# An antibody Fv against an ArnR1-like winged helix domain

The starting design was an antibody Fv that lay along a largely helical face of its target, an ArnR1-like winged helix-turn-helix domain-containing protein from Sulfolobaceae. All structures and outcomes here were computed, and none was checked by experiment. Residues are numbered sequentially along each chain.

Target: MHKKRSSIEVIISILEACNKGDIKKTRIMFITYLNPRSFYRYIEILKSKGFISLNTDEKYELTPKGYDYLNKAKEYLEIKRKLQILKKELDFNSQN

Starting design: VH: QVQLVQSGAEVKKPGASVKVSCKASGYIPKFVLLHWVRQAPGQGLEWMGYIYPHFPKPEYNQKFKDRVTMTRDTSTSTVYMELSSLRSEDTAVYYCARSDNPRVPFEYWGQGTLVTVSS VL: DVVMTQSPLSLPVTLGQPASISCRSSQSYLPLLLSFSFHWFQQRPGQSPRRLIYKASNRDSGVPDRFSGSGSGTDFTLKISRVEAEDVGVYYCSQSLQKPYTFGGGTKVEIK

The two are predicted to dock like this:
């Protein structure tokens, strides 16, 4: 069983898939490793927030609002990882 | 290599408008931002706004929102900044600047366009 | 608007000596978030600005390693370890955390 991803990590993977060009929903679901129920939940949320849009070829495209969110989300994860490293270094019982 | 080439210097009278162009070299990715930043003689830098060349809606510094219009021509890879109702205090060098990431702006700069407003 | 306050306004230096420029932001959020949004620019005489440092401490491509950036909270510093003749110009800090994006007033570096 693989580690469960956080919601922000799942969202990043979907938005990055769309950032490479317009993409079909089945391809997004495949490369993000989501089951259909979870996938459609995330897609509806991202559509409703205006981060992705469906074009006339039934492919999803990343919007400017989604691109800005993607970059903010990556910054958040970068900061979170630095905090985790510092927490480990400050942990009295932690070893590398 | 990214290059941004701007239109030439202009001299305008108070009350007129000026339109400065900025042409980007080569392929412009979908999410590239082009900013406009001005610098009055002997003074610092002032951000005016940005536009995504591939998307219609610019974002303006509120200071300029009633006088500035930013547009694009995707067929020529060119963006424009138009400033209306010119005053003497609008005399400045106007720069365009490129960002590939809205969080980390102004990576590449154009050569600047001097706009002189005098009676 | 976020005000960026630089000091000194003028910095005469001797070739080969270190130089240090300070910038203070009027806004303070989390220190790491502010430093991710803090940048340094160089403008040589008669030239366009050039980005030197992004995200407080990262040198842009082609920037000599004698330039370094540091800082936390609201206080940021640009250091030149050994000033060269080509380093003459005006240096600006900037923030991209909050619109409108703003710049410091500039620090003019001159050779004595």
């Amino acid at each position: 069983m693989h580690k469960k991803r956080s919601s922000i990590e799942v969202i990043i993977s979907i938005l990055e898939a769309c950032n490479k060009g317009d993409i079909k929903k089945t391809r997004i679901m495949f490369i993000t490793y989501l089951n259909p129920r979870s996938f459609y939940r995330y897609i509806e949320i991202l559509k409703s927030k205006g981060f992705i849009s469906l074009n006339t070829d039934e492919k999803y495209e990343l919007t400017p609002k989604g691109y800005d969110y993607l970059n903010k989300a990556k910054e958040y994860l970068e900061i979170k990882r630095k905090l985790q490293i510092l927490k480990k270094e400050l942990d009295f019982n932690s070893q590398n | 290599q990214v290059q941004l080439v701007q239109s030439g210097a202009e001299v305008k009278k108070p009350g007129a408008s000026v339109k400065v162009s900025c042409k980007a070299s080569g392929y412009i990715p979908k999410f590239v931002l082009l900013h406009w930043v001005r610098q009055a003689p002997g003074q610092g830098l002032e951000w005016m706004g940005y536009i995504y060349p591939h998307f219609p809606k610019p974002e303006y510094n509120q200071k300029f929102k009633d006088r500035v219009t930013m547009t694009r021509d995707t067929s020529t890879s060119t963006v424009y900044m138009e400033l209306s109702s010119l005053r003497s205090e609008d005399t400045a060098v106007y720069y365009c600047a490129r960002s590939d990431n809205p969080r980390v702006p102004f990576e590449y700069w154009g050569q600047g366009t001097l706009v002189t407003v005098s009676s | 608007d976020v005000v960026m306050t630089q000091s000194p306004l003028s910095l005469p230096v001797t070739l080969g000596q270190p130089a240090s420029i300070s910038c203070r932001s009027s806004q303070s959020y989390l220190p790491l978030l502010l430093s991710f949004s803090f940048h340094w620019f160089q403008q040589r005489p008669g030239q366009s600005p050039r980005r030197l440092i992004y995200k407080a401490s990262n040198r842009d491509s082609g920037v000599p390693d004698r330039f370094s950036g540091s800082g936390s909270g609201t206080d940021f510093t640009l250091k030149i370890s050994r000033v060269e003749a080509e380093d003459v110009g005006v240096y600006y800090c900037s923030q991209s955390l909050q619109k409108p994006y703003t710049f410091g007033g500039g620090t003019k570096v001159e050779i004595k």

At one end of the site, heavy-chain Lys30 formed a salt bridge with target Glu61. Heavy-chain Phe31 rested against target Leu62, Thr63, Pro64 and Tyr67, while heavy-chain Tyr52 and Phe55 also covered Pro64. The heavy-chain CDR3 loop ran from target Tyr67 to Glu75. Beyond it, light-chain Leu32, Leu33 and Phe36 gathered around target Ile79, and light-chain Lys55 paired with target Glu78.

## Heavy-chain CDR3 and its neighbours

The first mutant changed heavy-chain phenylalanine 31 to leucine, aspartate 100 to tyrosine and arginine 103 to glutamine. Predicted binding was reduced. The mutations replaced the ring beside target Pro64, a residue with a backbone hydrogen bond to target Tyr67, and the charge paired with target Glu75. No reliable pose emerged to show which mattered.

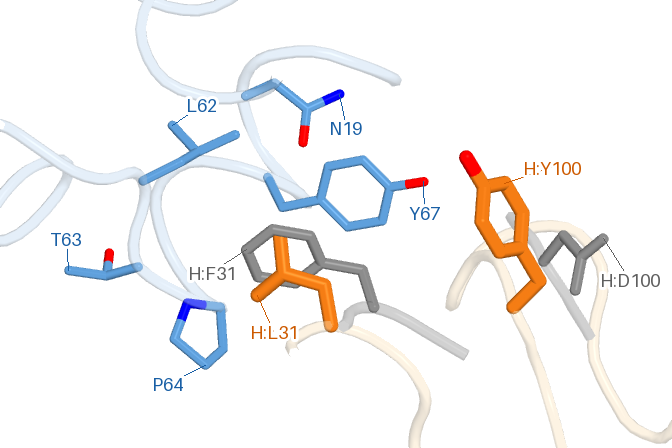
Heavy-chain phenylalanine 31 to leucine and aspartate 100 to tyrosine near target Pro64 and Tyr67, with old side chains gray, new ones orange and target residues blue. Only one of the repeated predictions is pictured each time, with dashes for its possible hydrogen bonds; a bond that most other predictions lack is treated as absent in the text.

Heavy-chain arginine 103 to leucine, made alone, was predicted to be advantageous, and this mutant became the current lead. Leucine gave up the salt bridge to target Glu75 but lay against Asn71, Lys72 and Glu75. Light-chain Lys55 switched from target Glu78 to Glu75, and light-chain Leu32 lost touch with target Ile79. Leucine may have suited the hydrocarbon stems of these polar residues while removing a positive charge beside Lys72.

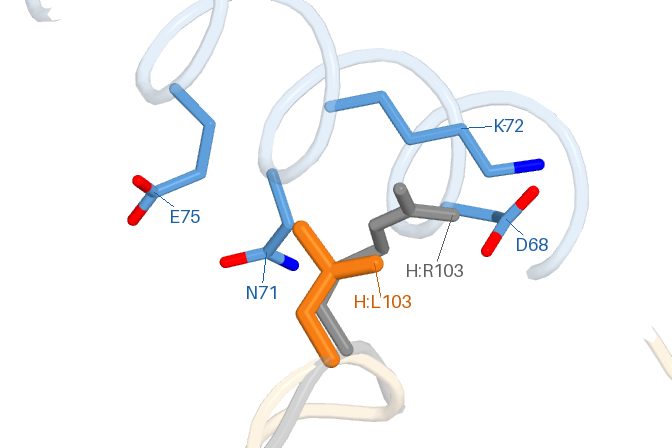
Heavy-chain arginine 103 to leucine, with target Asn71, Lys72 and Glu75.

## The patch around target Pro64 and its surroundings

Changing heavy-chain lysine 30 to arginine, tyrosine 52 to asparagine and phenylalanine 55 to serine brought a large predicted loss. The mutant could not be placed with confidence. Arginine kept the charge facing target Glu61, so the likelier cause was the exchange of both rings over target Pro64 for small polar groups.

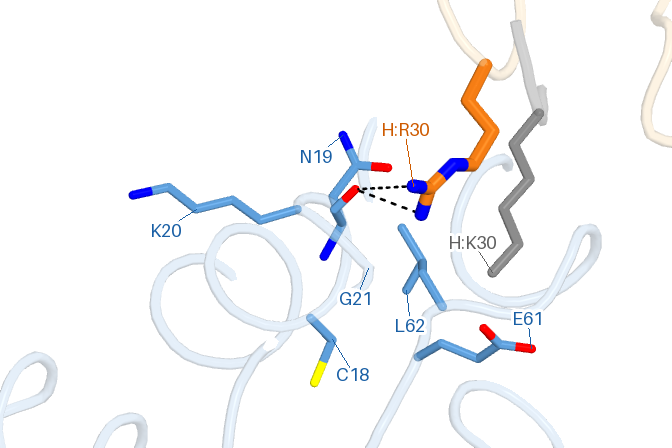
Heavy-chain lysine 30 to arginine, with target Glu61 and Leu62.

The next mutant combined heavy-chain phenylalanine 31 to methionine and proline 102 to asparagine with light-chain lysine 55 to glutamate. The modelled interface deteriorated sharply, leaving no dependable pose. Besides removing a ring and a proline that grazed the target, these mutations put a negative charge where lysine had paired with target Glu75. Their effects could not be separated.

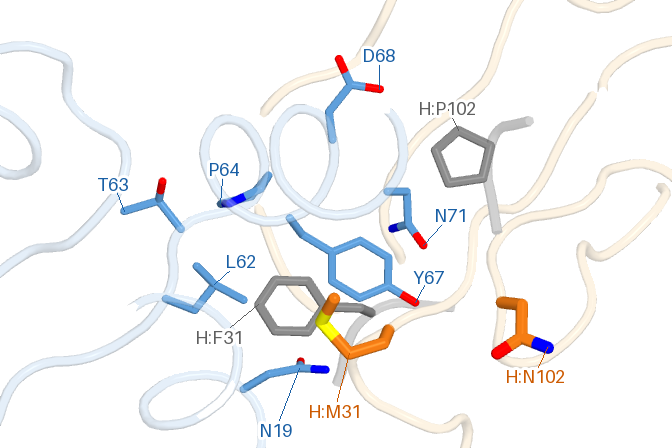
Heavy-chain phenylalanine 31 to methionine and proline 102 to asparagine, overlaid on the lead's pose near target Pro64, Tyr67 and Asp68.

Heavy-chain phenylalanine 31 to isoleucine was predicted to be highly damaging by itself. No convincing pose replaced the one in which the ring spanned target Leu62 to Tyr67. Isoleucine is also hydrophobic, but its shorter, branched shape probably could not cover the same surface.

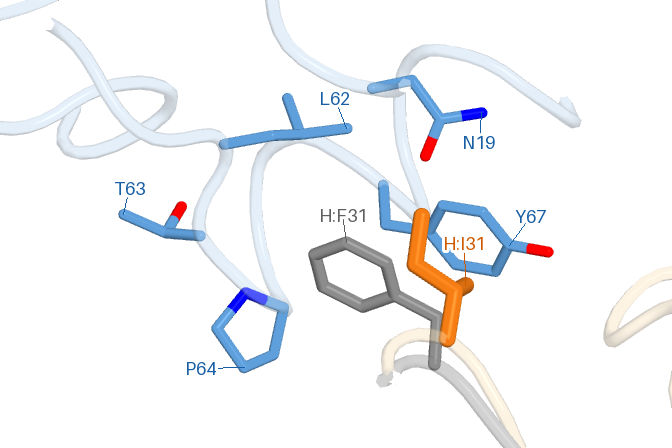
Heavy-chain phenylalanine 31 to isoleucine, overlaid on the lead's pose near target Leu62, Pro64 and Tyr67.

With heavy-chain leucine 34 to phenylalanine, lysine 57 to tyrosine and leucine 103 to serine, predicted binding was greatly reduced and the pose became uncertain. Of the original residues, only Leu103 had steadily touched the target. Serine may have been too small to replace it, although either new ring could have disturbed the loops.

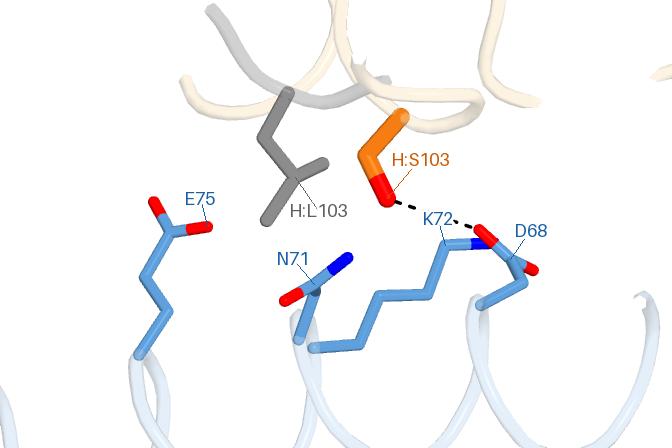
Heavy-chain leucine 103 to serine, with target Asn71, Lys72 and Glu75.

Heavy-chain phenylalanine 55 to leucine was predicted to impair binding severely, and gave no trustworthy pose. Aromatic faces stack well against proline rings, and leucine presumably could not reproduce that contact with target Pro64.

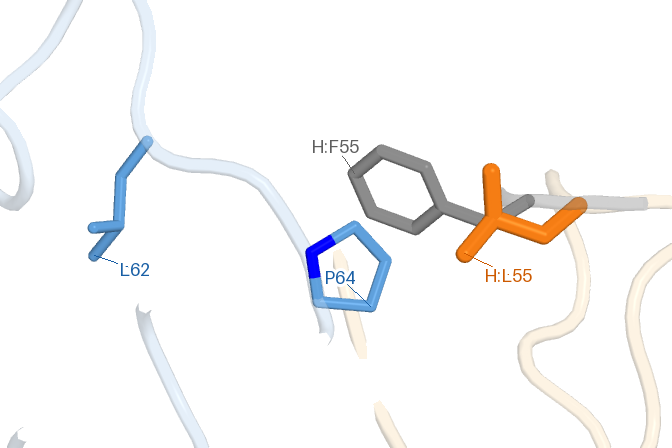
Heavy-chain phenylalanine 55 to leucine, overlaid on the lead's pose near target Leu62 and Pro64.

Light-chain lysine 55 to tyrosine also produced a large predicted loss, with no settled placement. Tyrosine could not form the salt bridge to target Glu75. Like the earlier glutamate, it lacked the positive charge that this position appeared to need.

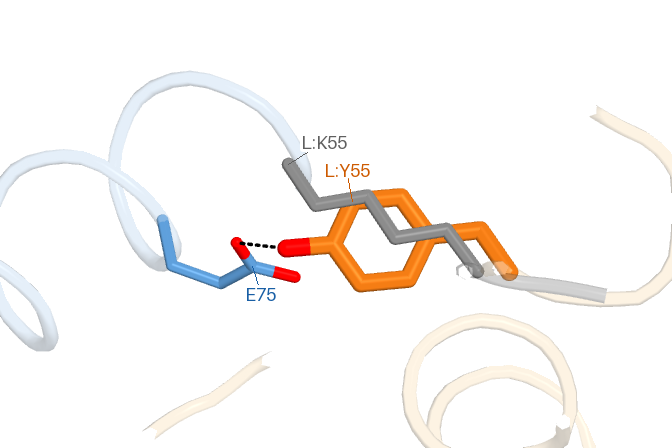
Light-chain lysine 55 to tyrosine, with target Glu75.

Heavy-chain phenylalanine 31 to leucine, now tested alone, strongly reduced predicted binding and left the pose unresolved. Leucine, isoleucine and methionine had all appeared in unfavorable mutants, suggesting that the patch around target Pro64 and Tyr67 called for a broad, flat ring.

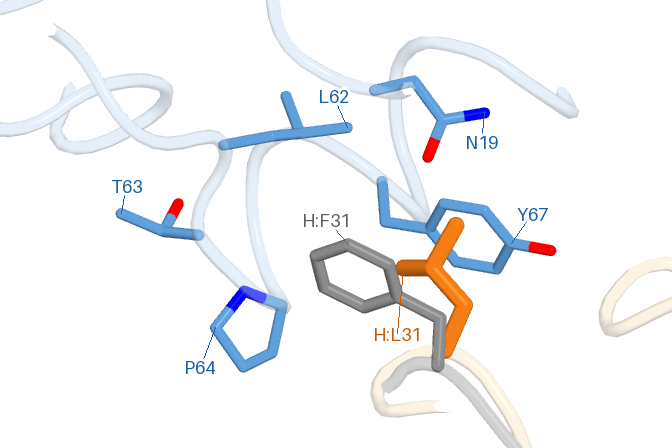
Heavy-chain phenylalanine 31 to leucine, overlaid on the lead's pose near target Leu62, Pro64 and Tyr67.

## The central helix and its flanks

Heavy-chain tyrosine 52 to aspartate, proline 102 to valine and leucine 103 to proline were together predicted to be very damaging. No credible pose was found. Possible causes included the loss of a ring on target Pro64, an added negative charge near an acidic surface, and a CDR3 backbone reshaped by moving its proline.

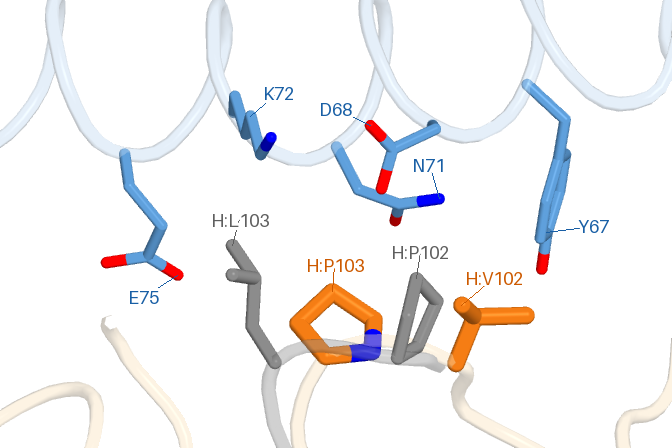
Heavy-chain proline 102 to valine and leucine 103 to proline, overlaid on the lead's pose near target Asp68, Asn71 and Lys72.

Another mutant joined heavy-chain lysine 30 to arginine and leucine 103 to glycine with light-chain phenylalanine 36 to valine. Predicted binding fell steeply, again without a reliable pose. Glycine removed the side chain lying on target Asn71 and Lys72, and valine shortened the one reaching target Glu75 and Ile79. Either could have been responsible.

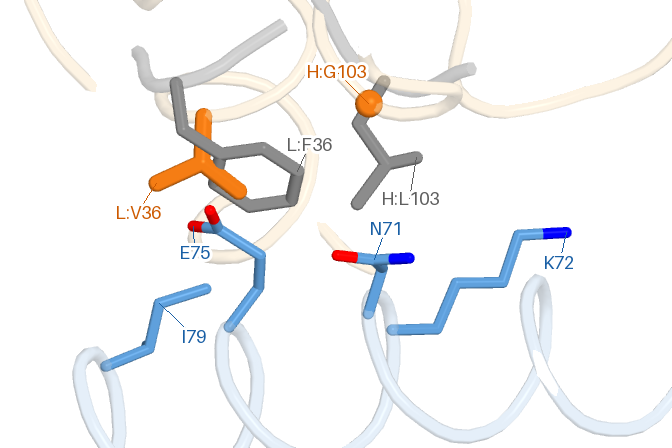
Heavy-chain leucine 103 to glycine and light-chain phenylalanine 36 to valine, with target Asn71, Lys72, Glu75 and Ile79.

Heavy-chain isoleucine 28 to leucine, lysine 30 to arginine, lysine 57 to serine and proline 102 to serine improved predicted binding, and all were carried forward in the current lead. Arg30 kept the salt bridge to target Glu61 and added a hydrogen bond to the backbone of target Leu62. Ser102 hydrogen-bonded to target Asp68, which proline had only brushed. Positions 28 and 57 made no lasting contact, and no single mutation could be credited.

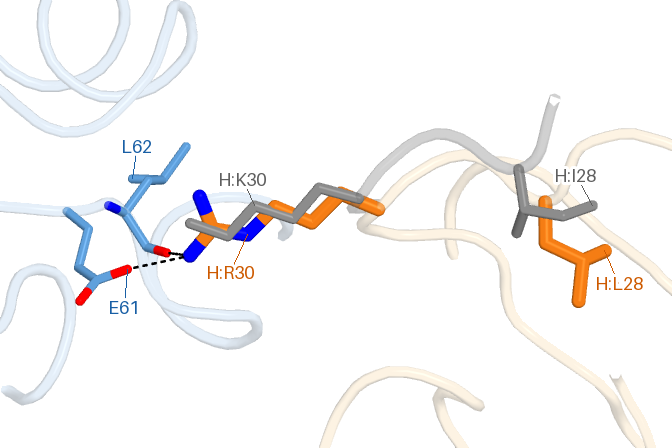
Heavy-chain lysine 30 to arginine and isoleucine 28 to leucine, with target Glu61 and Leu62.

Heavy-chain serine 102 to leucine was predicted to be tolerated, with little change either way, so serine stayed. Leucine leaned against target Asp68 in place of the hydrogen bond, suggesting that this bond was not essential.

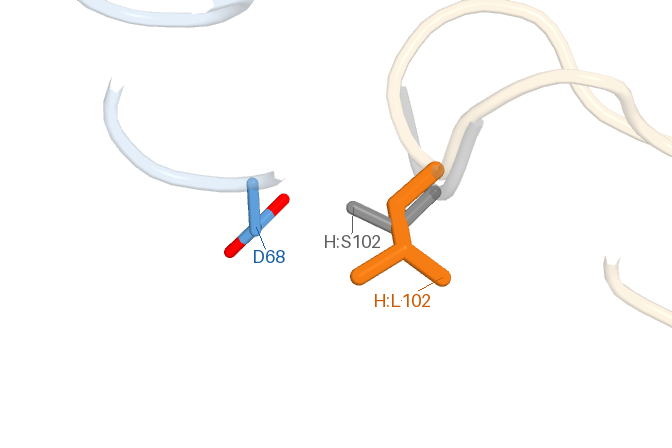
Heavy-chain serine 102 to leucine, with target Asp68.

## Light-chain CDR1 and the heavy-chain rim

Light-chain phenylalanine 36 to glutamine reduced predicted binding. Glutamine still touched target Glu75 but no longer reached Ile79, apparently surrendering a hydrophobic contact with nothing in return.

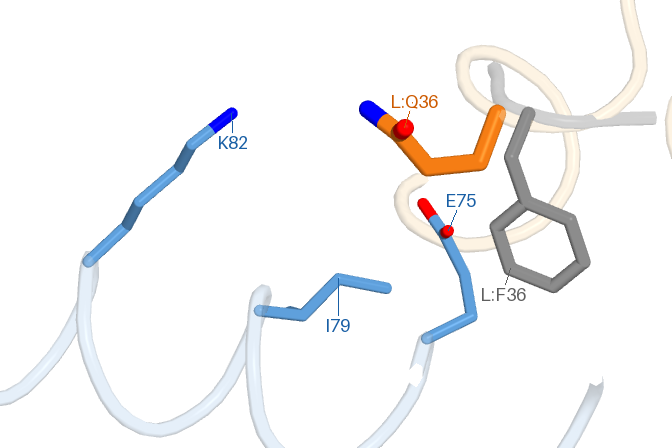
Light-chain phenylalanine 36 to glutamine, with target Glu75, Ile79 and Lys82.

Heavy-chain proline 56 to aspartate gave a predicted gain and was kept in the current lead. Neither residue steadily touched the target, so the contacts did not explain the result.

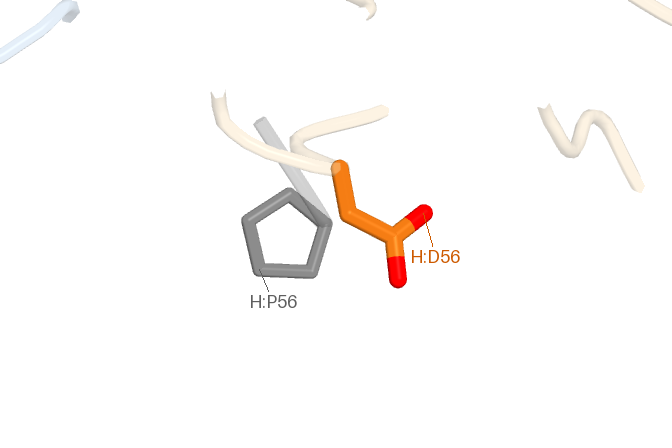
Heavy-chain proline 56 to aspartate, with no target residue near enough to be drawn.

When heavy-chain proline 53 to phenylalanine and proline 58 to isoleucine were combined with light-chain phenylalanine 36 to lysine, the modelled interface improved, and this mutant became the current lead. Like glutamine, light-chain Lys36 kept target Glu75 and lost Ile79, but it added a salt bridge to Glu78, despite the nearby positive charge of target Lys82. Light-chain Leu32 regained Ile79, heavy-chain Ser57 met target Pro64, and heavy-chain Asn101 hydrogen-bonded to target Asn71. The replacements for the prolines made no steady contact but may have reshaped their loop, so the gain belonged to the combination.

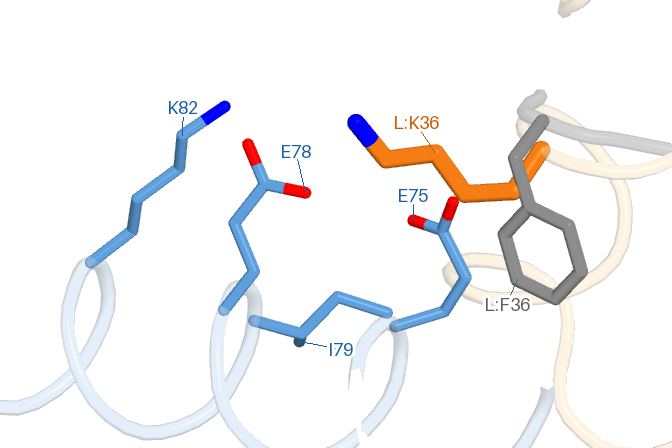
Light-chain phenylalanine 36 to lysine, with target Glu75, Glu78, Ile79 and Lys82.

Returning heavy-chain arginine 30 to lysine left predicted binding essentially unchanged, and arginine was retained. Lysine lost the salt bridge to target Glu61 and only skimmed Leu62, implying that this peripheral bridge contributed little here.

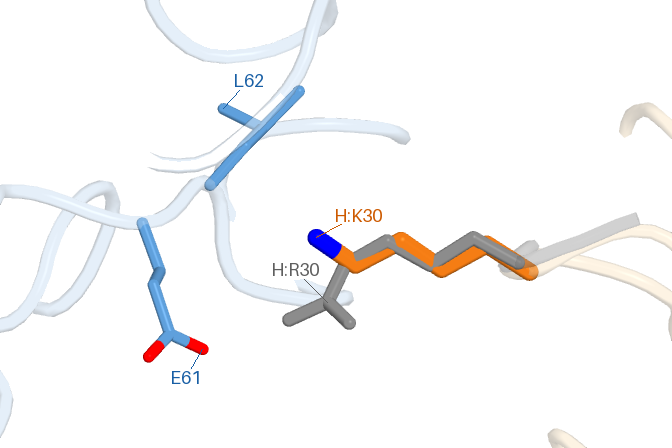
Heavy-chain arginine 30 to lysine, with target Glu61 and Leu62.

## The whole interface

The best design carried heavy-chain Leu28, Arg30, Phe53, Asp56, Ser57, Ile58, Ser102 and Leu103, plus light-chain Lys36. Its predicted binding was greatly improved over the start, although the modelled interface was only moderately confident.

Final design: VH: QVQLVQSGAEVKKPGASVKVSCKASGYLPRFVLLHWVRQAPGQGLEWMGYIYFHFDSIEYNQKFKDRVTMTRDTSTSTVYMELSSLRSEDTAVYYCARSDNSLVPFEYWGQGTLVTVSS VL: DVVMTQSPLSLPVTLGQPASISCRSSQSYLPLLLSKSFHWFQQRPGQSPRRLIYKASNRDSGVPDRFSGSGSGTDFTLKISRVEAEDVGVYYCSQSLQKPYTFGGGTKVEIK

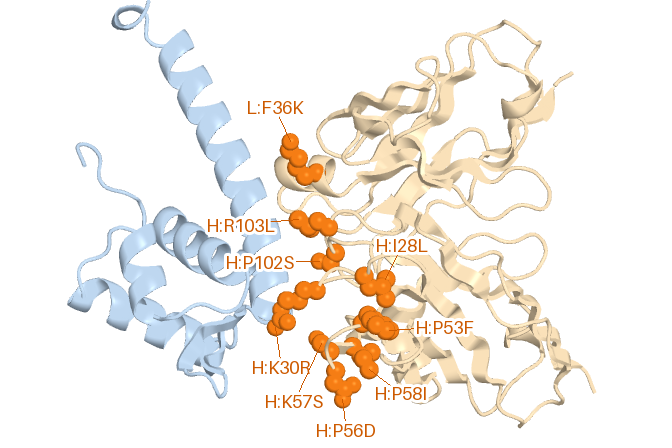
The final complex, with the target pale blue, the binder pale orange and side chains that differ from the start as orange spheres.

The predictions favored aromatic cover around target Pro64. Heavy-chain Phe31 and Phe55 had the clearest support, since even leucine failed to replace either. Heavy-chain Tyr52, which in the final design also hydrogen-bonded to target Asp68, was changed only in combinations.

Along the helix, they favored leucine at heavy-chain 103 against target Asn71 and Lys72, lysine at light-chain 55 for target Glu75 and, less certainly, lysine at light-chain 36 for target Glu78, with a hydrophobic side chain remaining on Ile79. Heavy-chain 30 accepted lysine or arginine, heavy-chain 102 accepted serine or leucine, and heavy-chain 56 did better with aspartate than proline.

The changes to avoid, by these predictions, were removing the rings around target Pro64, taking the positive charge from light-chain 55, placing glutamine at light-chain 36 and, on evidence from combined mutations only, putting serine, glycine or proline at heavy-chain 103.